# Editing a nanobody against the transcriptional regulator YhcF

The target is YhcF, a DNA-binding transcriptional regulator of the GntR family from Cellulomonas sp. SLBN-39, and the sequence used may be one domain of it. The binder is a nanobody, a single antibody domain of 121 residues.

Target, YhcF: MPVYEQIRGQVAGLVQIGVLRGGERLPSVRALASDLGVAVNTVARAYQELQAGGYVVTSRRGGTQVVGSPPTHDLGPVREAAAVLARRARDLGVDADSVHAFVAEAIRLEEAADGS
Binder, starting design: QVQLVESGGGLVQAGGSLRLSCAASGFSIAINLLRWYRQAPGKEREWVAAIIGLTGRTYYADSVKGRFTISRDNAKNTVYLQMNSLKPEDTAVYYCNVSSFASAYYYYDYWGQGTQVTVSA

A model of the two together, with the target as the first chain:
């Protein structure tokens, strides 16, 4: 998974669960790049993707901040499905690394089936 | 390899102070939610405090509000817990934690080894 997508996904997740609230200011691209030890363009790409996803806005004066009413998800159904998966994996003696690989493959197959 | 290493625990009298550190390696605290938990003998592990590495916003359990302060230094990749006005009921092993949220492809839930805090009457 590309580094910019890891940054994008982690920040989007914090917004989706309400930990980062509407109007909350993010650090500058340069400050976050320095903190992460990555190229400025990598963080810039992540912020562009966050804006495209409706999570943040960039203004000329205010930098980048979480939108006032960001997209949120009820993750309950997904968490419930994960609990069922974990129970079945335990019952069948499937280790955690295999479970993670199965989930990653299933997601990849879902993206392919959508065709786009 | 993800590692969290707590330090700064010890023995202190009631009313005293301690500062715990959690040095992180293998990942950046700057895009993670970092938490402190504690576990007293014979009790379940309980949440104490959290900080958003990205913004510095903090959260506290009611039992520690006004006495404990969580902070971070992104440049040192380290989280701190300043514990003031300590009580015997604060005696526990204190753990630092990071876990994934919405990264559908990468689940992780990492814990440090813990640091003992003992508060004598």
């Amino acid at each position: 998974m590309p580094v910019y997508e890891q940054i994008r996904g982690q920040v989007a997740g914090l917004v989706q669960i309400g930990v980062l609230r509407g109007g909350e200011r993010l650090p500058s691209v340069r400050a976050l790049a320095s903190d992460l030890g990555v190229a400025v363009n990598t963080v810039a790409r992540a912020y562009q993707e966050l804006q495209a996803g409706g999570y943040v806005v960039t203004s000329r004066r205010g930098g980048t901040q979480v939108v006032g009413s960001p997209p949120t998800h009820d993750l309950g159904p997904v968490r419930e499905a994960a609990a069922v998966l974990a129970r079945r994996a335990r019952d069948l003696g499937v280790d955690a690394d295999s479970v993670h690989a199965f989930v990653a493959e299933a997601i990849r197959l879902e993206e392919a089936a959508d065709g786009s | 390899q993800v590692q969290l290493v707590e330090s700064g625990g010890g023995l202190v009298q009631a009313g005293g102070s301690l500062r715990l550190s959690c040095a992180a390696s293998g990942f950046s605290i700057a895009i993670n939610l970092l938490r402190w938990y504690r576990q007293a003998p014979g009790k379940e592990r309980e949440w104490v405090a959290a900080i958003i590495g990205l913004t510095g916003r903090t959260y506290y359990a009611d039992s520690v509000k006004g006495r404990f302060t969580i902070s971070r230094d992104n440049a040192k990749n380290t989280v701190y817990l300043q514990m003031n006005s300590l009580k015997p009921e604060d005696t526990a092993v204190y753990y630092c934690n990071v876990s994934s949220f919405a990264s559908a492809y990468y689940y992780y839930d990492y814990w440090g080894q813990g640091t003992q805090v003992t508060v004598s009457a």

Numbering runs sequentially along each chain and follows no antibody scheme. All structures and outcomes here come from computational prediction; nothing was measured in a laboratory.

The site on the target combines helices and loops. Its helices offer greasy residues (Val3, Ile7, Val11, Leu14, Ile17, Leu32, Leu36) alongside polar Gln6, Gln10 and Gln16 and acidic Asp35. Its loops add Val19, Leu20, Leu26 and Pro27, with the charged pair Arg21 and Glu24.

In the starting model, the binder's CDR1 places Ile31 against target Ile7, Gln10, Leu32 and Leu36, and Asn32 hydrogen-bonds to Gln10. In CDR2, Ile52 meets Val19 and Leu20, Leu54 fills a pocket of Val11, Leu26, Pro27 and Leu32, Thr55 hydrogen-bonds to Glu24, and Arg57 forms a salt bridge with Glu24 despite lying near Arg21. In CDR3, Phe101 touches Ile17, Ala102 touches Gly13, and Tyr105 and Tyr106 rest on Met1. Each candidate below is compared with the parent sequence, the best design at that point.

1. The first candidate carries L54F + T55W + Y106E. It ranks worse than the parent sequence, which is kept. Leu54 and Thr55 sit side by side in CDR2, one in the greasy pocket and the other bonded to Glu24, while Tyr106 in CDR3 lies on Met1. With the edits, the model gives no dependable placement, so no new contacts can be read. One plausible reason is bulk, since two large aromatic rings replace smaller side chains in CDR2.

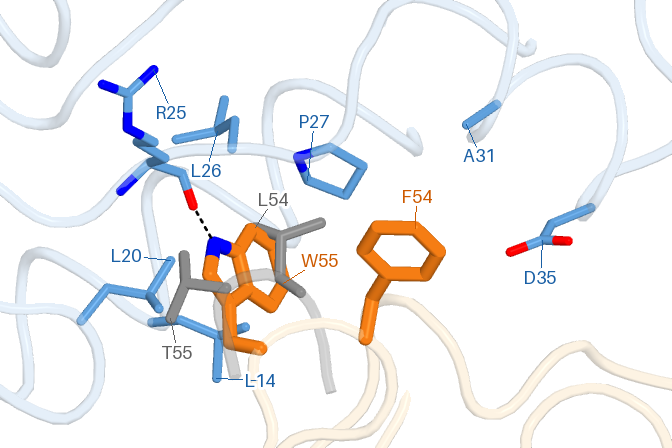
Close-up of L54F and T55W, with the old side chains gray, the new ones orange and target residues, including Leu20, Leu26 and Pro27, blue. Only one of the repeated predictions is pictured each time, with dashes for its possible hydrogen bonds; only those that persist from model to model count as bonds in the text.

2. The next candidate combines L54Y + R57D + A102Q. It is computed to be highly unfavorable, and the parent sequence stands. Before the edits, Leu54 occupies its pocket, Arg57 pairs with Glu24, and Ala102 in CDR3 touches Gly13. Afterward the binder cannot be placed reliably. Aspartate at 57 probably contributes, because it sets a negative charge near the target's own negative Glu24, but three edits changed together.

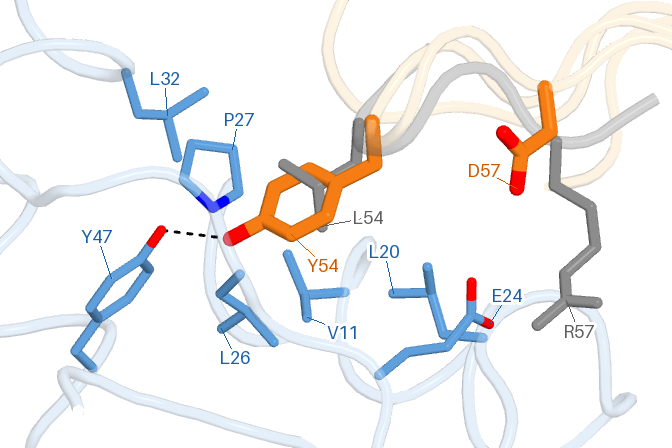
Close-up of L54Y and R57D, with target residues including Val11, Glu24, Pro27 and Leu32.

3. This candidate has L54V + R57Q + Y106H. It is a far poorer predicted binder than the parent sequence, which carries on unchanged. The same pocket residue and the same arginine are altered, along with the tyrosine on Met1, and the modelled complex loses its definition. Valine is smaller than leucine and may fill the space between Val11, Leu26, Pro27 and Leu32 less fully.

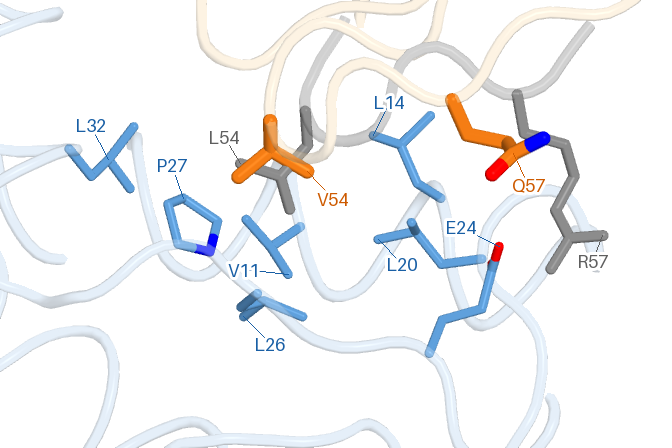
Close-up of L54V and R57Q, with target residues including Val11, Glu24, Leu26 and Leu32.

4. Here the edits are L33R + A102P + Y108M. The candidate is expected to reduce affinity, so the parent sequence remains. Leu33 in CDR1 only grazes Leu14, Ala102 touches Gly13, and Tyr108 in CDR3 makes slight contact with Gln10. None of these contacts can be traced in the new model, which lacks a trustworthy arrangement. Arginine brings a positive charge toward greasy Leu14, a likely poor match.

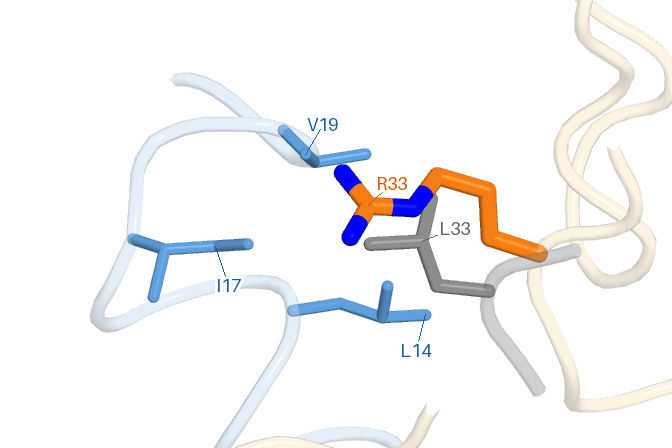
Close-up of L33R, with target residues Leu14, Ile17 and Val19.

5. The candidate S28F + I52L + T55S changes one CDR1 residue and two in CDR2. It ranks better, and all three edits pass into the parent sequence. Ser28 had only brushed Asp35 and Leu36; Phe28 now rests firmly on Leu36. Leu52 keeps the contacts with Val19 and Leu20, while Ser55 loses the hydrogen bond to Glu24 and merely grazes it. The binder also shifts: Asn32 and Phe101 gain contact with Gln10, Ile31 loses its backbone hydrogen bond there, and Leu54 gives up Val11 and Leu26. Phenylalanine's larger greasy surface may help, though the edits came together.

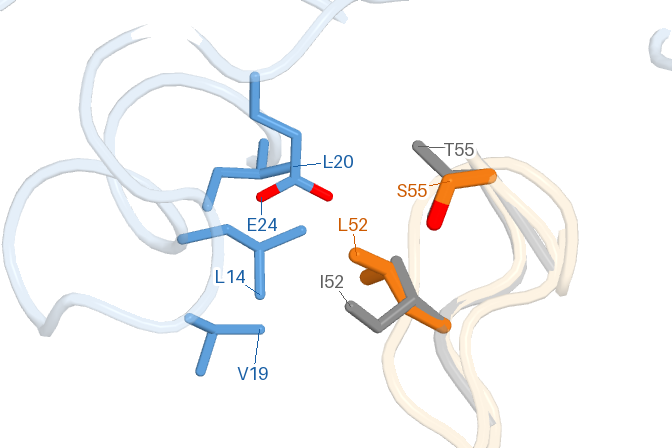
Close-up of I52L and T55S, the old binder laid onto the new pose, with target residues Leu14, Val19, Leu20 and Glu24.

6. This candidate joins F28M + L54F + Y106K. It is expected to hurt binding badly, and the parent sequence is retained. Phe28 covers Leu36, and Leu54 now touches Leu20, Pro27 and Leu32, whereas Tyr106 has no lasting partner on the target. After the edits, the position of the binder is uncertain. Methionine lacks the aromatic ring that phenylalanine lays on Leu36, which may matter, but the effects cannot be separated.

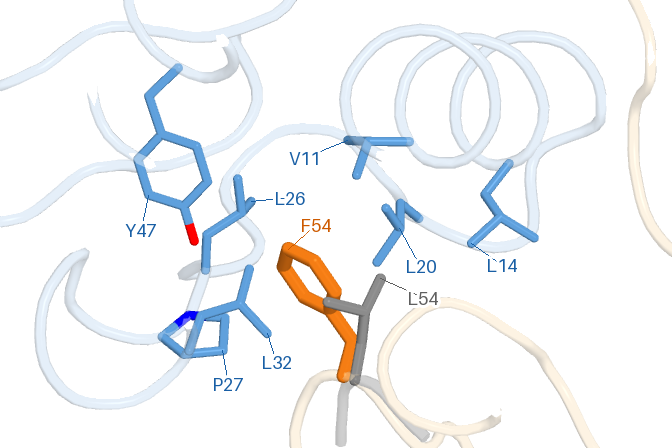
Close-up of L54F, with target residues including Leu20, Pro27 and Leu32.

7. A30M + R57Q is the next candidate. It ranks far worse than the parent sequence, which is not altered. Ala30 in CDR1 lies lightly against Leu32, Asp35 and Leu36, and Arg57 holds its salt bridge with Glu24. The prediction no longer fixes the complex in one credible arrangement. Glutamine is uncharged, so it cannot form that salt bridge, a probable part of the loss.

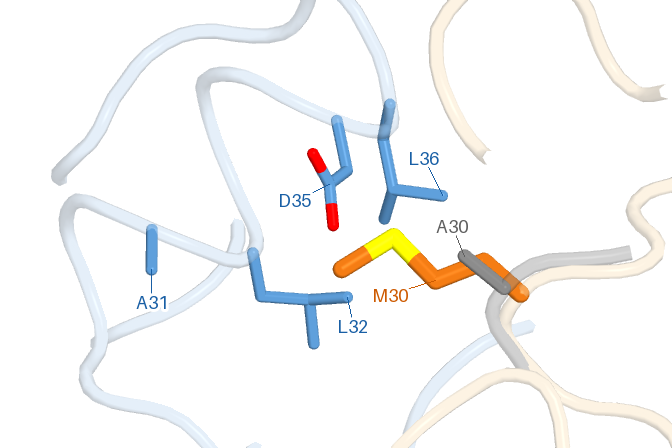
Close-up of A30M, the variant laid onto the earlier design's pose, with target residues Ala31, Leu32, Asp35 and Leu36.

8. The candidate I31R + S55N + S99R edits all three CDRs. It is computed to be strongly unfavorable, leaving the parent sequence in place. Ile31 sits among Ile7, Gln10 and Leu32; Ser55 and Ser99 only skim Glu24 and Gln10 respectively. No reliable interface emerges after the change. Placing a charged arginine where isoleucine meets greasy Ile7 and Leu32 is a likely cost.

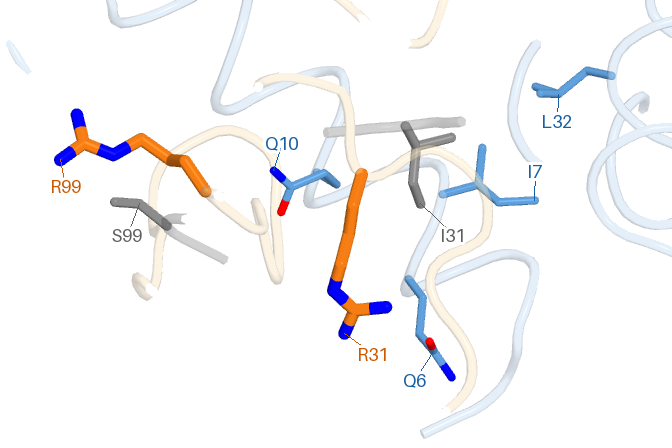
Close-up of I31R and S99R, the variant laid onto the earlier design's pose, with target residues Gln6, Ile7, Gln10 and Leu32.

9. N32Y + L52V + S55V form this candidate. It is a better predicted binder, and its three edits join the parent sequence. Tyr32 keeps contact with Gln10 but loses the hydrogen bond Asn32 made. Val52 retains Val19 but not Leu20, which Val55 now covers while also touching Glu24. As the pose moves, Leu54 regains Val11, Arg57 leans on Arg21, and Tyr59 hydrogen-bonds to Arg21; Ile31 loses Leu32, Leu33 loses Val19, and Asn74, in the framework, loses its hydrogen bond to Asp35. Valine's greasy side chain suits Leu20 better than serine's, which may explain part of the gain.

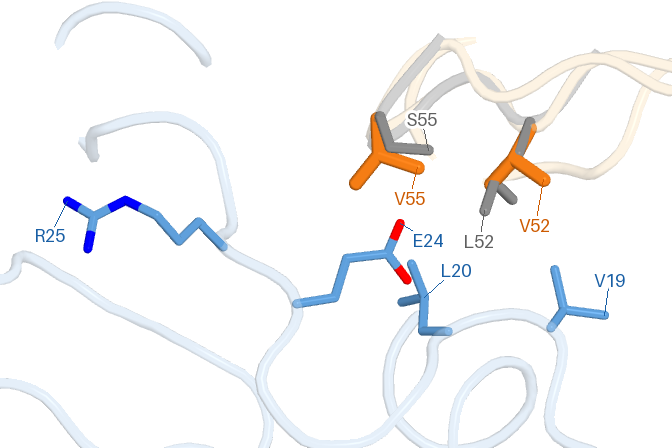
Close-up of L52V and S55V, the old binder laid onto the new pose, with target residues Val19, Leu20, Glu24 and Arg25.

10. The pair V55Y + F101Q makes the next candidate. It is expected to reduce affinity greatly, and the parent sequence holds. Val55 lies against Leu20 and Glu24, and Phe101 in CDR3 touches Ile17. With both replaced, the model offers no firm docking. Tyrosine is much larger than valine and may not fit the same space, although the glutamine at 101 could share the blame.

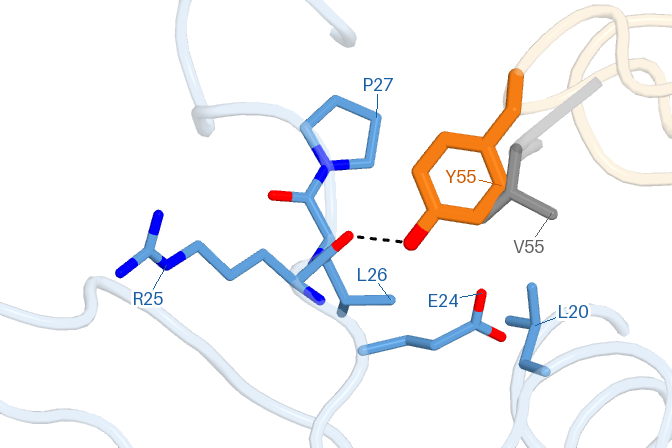
Close-up of V55Y, with target residues including Leu20, Glu24 and Pro27.

11. Two CDR3 edits, S100G + Y106N, define this candidate. It ranks better, so both enter the parent sequence. Ser100 had only skimmed Gln10, and Tyr106 had rested on Ile107. Neither Gly100 nor Asn106 keeps a steady contact with the target. The contacts therefore do not explain the predicted gain; they show only that these two contacts are not needed for it.

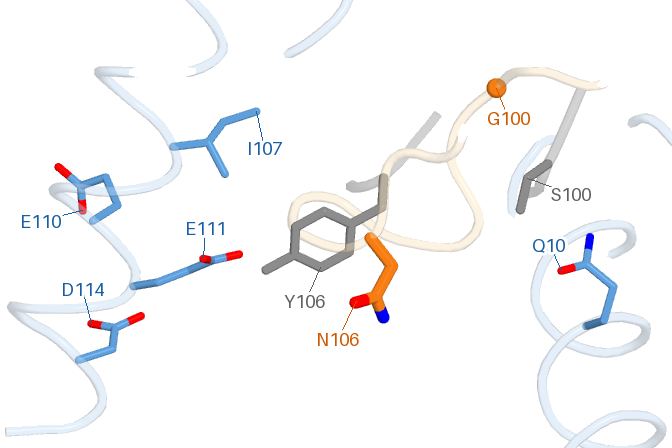
Close-up of S100G and Y106N, with target residues including Gln10, Ile107 and Glu110.

12. This candidate alters CDR2 at three places, V52T + R57H + Y59L. It is a much poorer predicted binder, and the parent sequence is kept. Val52 touches Val19; Arg57 pairs with Glu24, and its side chain hydrogen-bonds to the backbone of Val19; Tyr59 hydrogen-bonds to Arg21. The new model cannot settle these residues. Leucine has no polar group with which to replace the bond from Tyr59, but that is only one of three simultaneous changes.

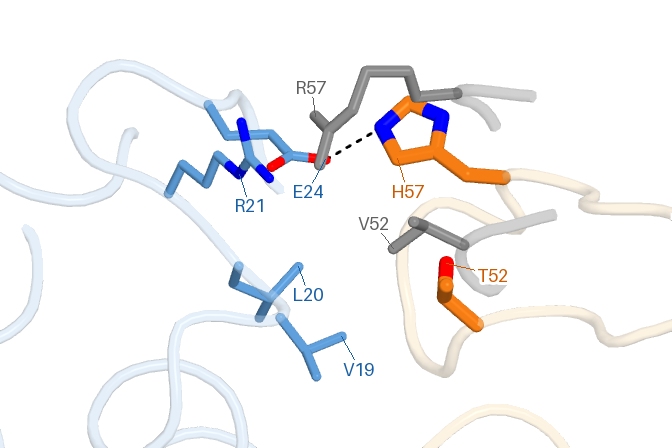
Close-up of V52T and R57H, with target residues Val19, Leu20, Arg21 and Glu24.

13. Now the edits are I31Q + R57D + Y108I. The candidate ranks far below the parent sequence, which continues. Ile31 touches Ile7, Gln10 and Val11, with its backbone bonded to Gln10; Arg57 holds Glu24; and the Tyr108 side chain hydrogen-bonds to Gln10. The edited binder has no well-defined seat on the target. Glutamine is more polar than isoleucine and probably suits Ile7 and Val11 less well.

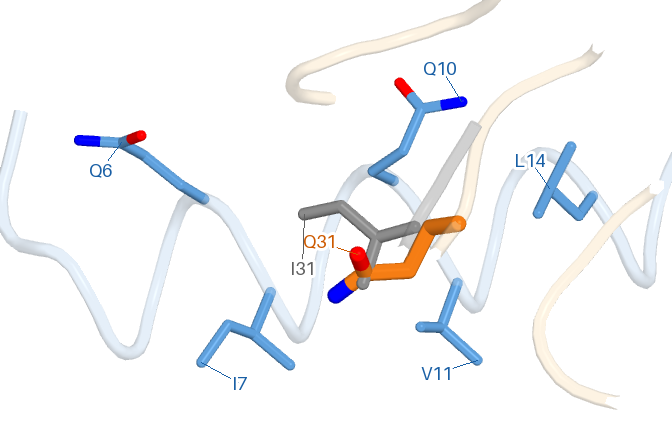
Close-up of I31Q, the variant laid onto the earlier design's pose, with target residues including Ile7, Gln10 and Val11.

14. L54F + Y59T is the candidate here. It is computed to be very unfavorable, and the parent sequence persists. This time the interface can be read. Phe54 still touches Val11, Leu26, Pro27 and Leu32, adds Tyr47 and loses Leu20. Thr59 drops the hydrogen bond to Arg21. Elsewhere, Asn74 bonds to Asp35, and Phe101 gains Gly13 and a backbone hydrogen bond to Gln10, while Ile31 loses Val11. So many contacts survive or appear that they do not account for so large a drop.

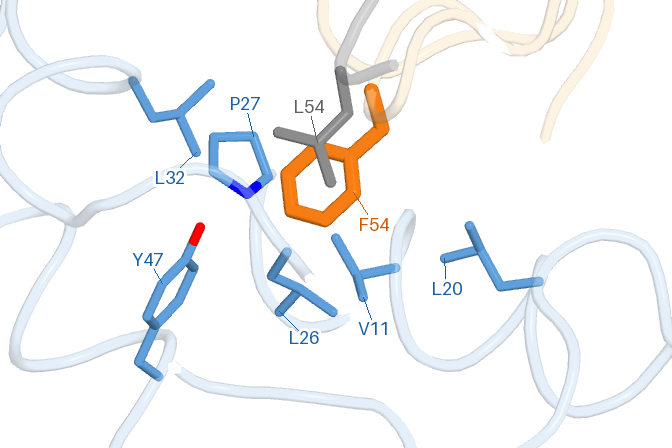
Close-up of L54F, with target residues including Val11, Leu26, Pro27 and Tyr47.

15. The candidate Y32R + V55P + A102S again touches all three CDRs. It is expected to hurt binding severely, and the parent sequence goes forward as it was. Tyr32 lies on Gln10, Val55 covers Leu20 and Glu24, and Ala102 lightly meets Gln10, Gly13 and Gln16. Afterward, the model does not commit to a binding arrangement. Proline restricts the backbone, which may disturb CDR2 at position 55, but no single edit can be blamed.

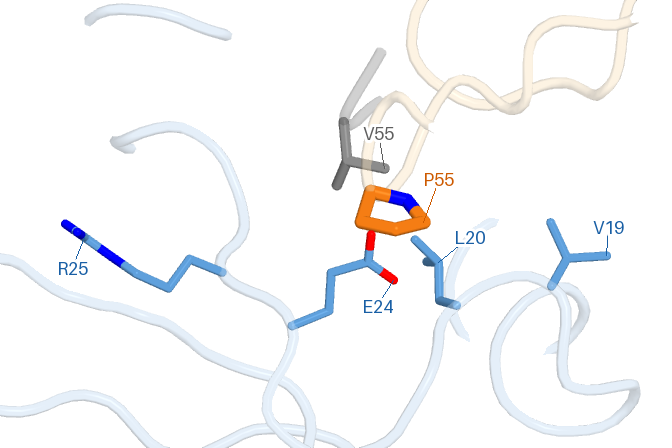
Close-up of V55P, the variant laid onto the earlier design's pose, with target residues Val19, Leu20, Glu24 and Arg25.

16. Y32L + Y108W gives a candidate with two changes facing Gln10. It ranks worse, and the parent sequence is unchanged. Leu32 and Trp108 each make only a glancing contact with Gln10, and the hydrogen bond from Tyr108 is gone. The pose shifts, costing Ile31 its backbone bond to Gln10 and its contact with Val11, while Phe101 gains a backbone bond to Gln10 and contacts with Gly13 and Ile17. Tryptophan lacks tyrosine's hydroxyl, a possible reason that the Tyr108 bond is not replaced.

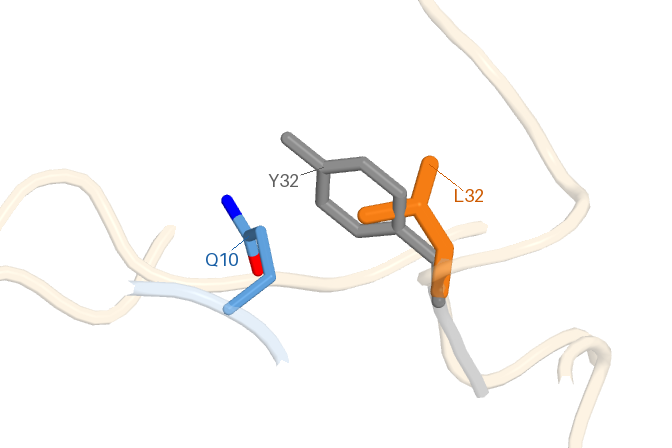
Close-up of Y32L, the old binder laid onto the new pose, with target residue Gln10.

17. The edits Y32Q + Y59D + F101I make up this candidate. It is predicted to bind about as well as the parent sequence, which is therefore kept. Gln32 still lies on Gln10. Asp59 loses the hydrogen bond to Arg21, and Ile101 loses a faint touch on Ile17, while Leu33 gains Val19. The outcome suggests that the bond from Tyr59 is not essential in this setting, though compensation among the edits cannot be excluded.

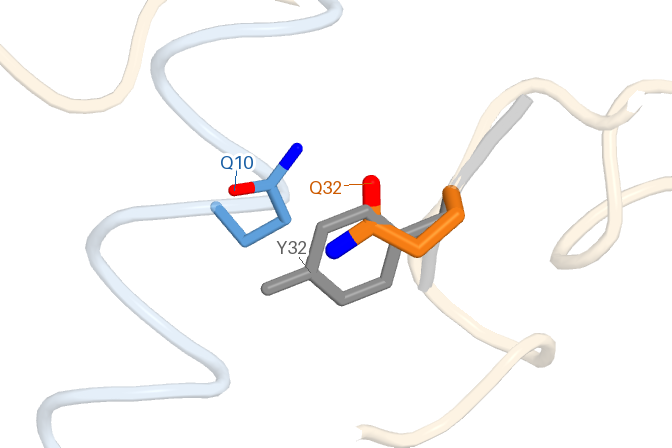
Close-up of Y32Q, with target residue Gln10.

18. The candidate F28I + Y108N pairs a CDR1 edit with one in CDR3. It is a far poorer predicted binder, and the parent sequence is not replaced. Ile28 keeps Leu36 but loses Val3, and Asn108 loses the hydrogen bond to Gln10. Ile31 also leaves Val11. In return, Asn74 bonds to Asp35, and Phe101 gains Ile17 and a backbone bond to Gln10. Isoleucine's smaller, non-aromatic side chain may cover the Val3 and Leu36 surface less well, but the share owed to each edit is unknown.

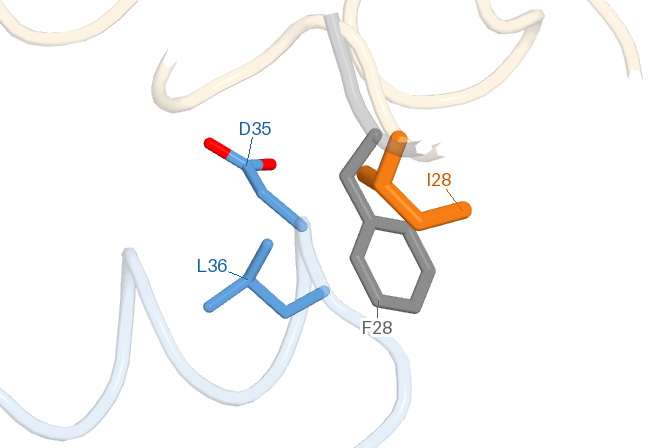
Close-up of F28I, the old binder laid onto the new pose, with target residues Asp35 and Leu36.

The best design is thus the parent sequence reached with S100G + Y106N. Relative to the start it carries S28F, N32Y, I52V, T55V, S100G and Y106N, and it is computed to be a far better binder than the starting design.

Final design: QVQLVESGGGLVQAGGSLRLSCAASGFFIAIYLLRWYRQAPGKEREWVAAIVGLVGRTYYADSVKGRFTISRDNAKNTVYLQMNSLKPEDTAVYYCNVSGFASAYNYYDYWGQGTQVTVSA

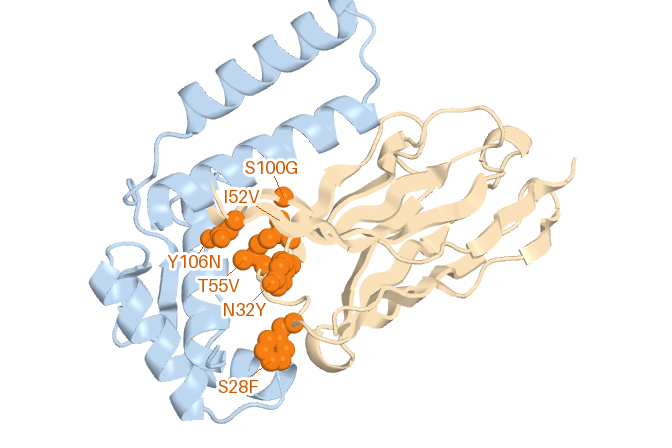
The whole final complex, with the target pale blue, the binder pale orange and the side chains that differ from the start shown as orange spheres.

What does this target want from a binder? The predictions favor a greasy core flanked by a few well-placed polar contacts. Position 54 appears to want leucine, set among Val11, Leu20, Leu26, Pro27 and Leu32: phenylalanine, tyrosine and valine all appear in losing candidates, though never alone. Position 31 favors isoleucine beside Ile7 and Val11, and both polar replacements accompany large losses. At 28, phenylalanine over Val3 and Leu36 is favored over methionine or isoleucine.

Position 55 favors a small side chain, with valine in the best design; the candidates with tryptophan, tyrosine, asparagine or proline there all rank lower. Position 52 accepts isoleucine, leucine or valine against Val19, while threonine appears only in a losing set. Arginine at 57 is worth keeping for Glu24, since every candidate replacing it falls far behind, always with other edits present.

Around Gln10, tyrosine at 108 is favored, as all four replacements sit in losing candidates. Position 32 is more tolerant: tyrosine is in the best design, and glutamine appears in a candidate that ranks about level. Position 59 is less clear, because losing its bond to Arg21 accompanies both large losses and no change. At 106, asparagine is in the best design without touching the target, so a contact there seems unnecessary.

The things to avoid, on these predictions, are charge or added polarity at the greasy CDR1 positions, oversized side chains at 55, and loss of the positive charge at 57. Because every candidate combined edits, these remain preferences to test one change at a time.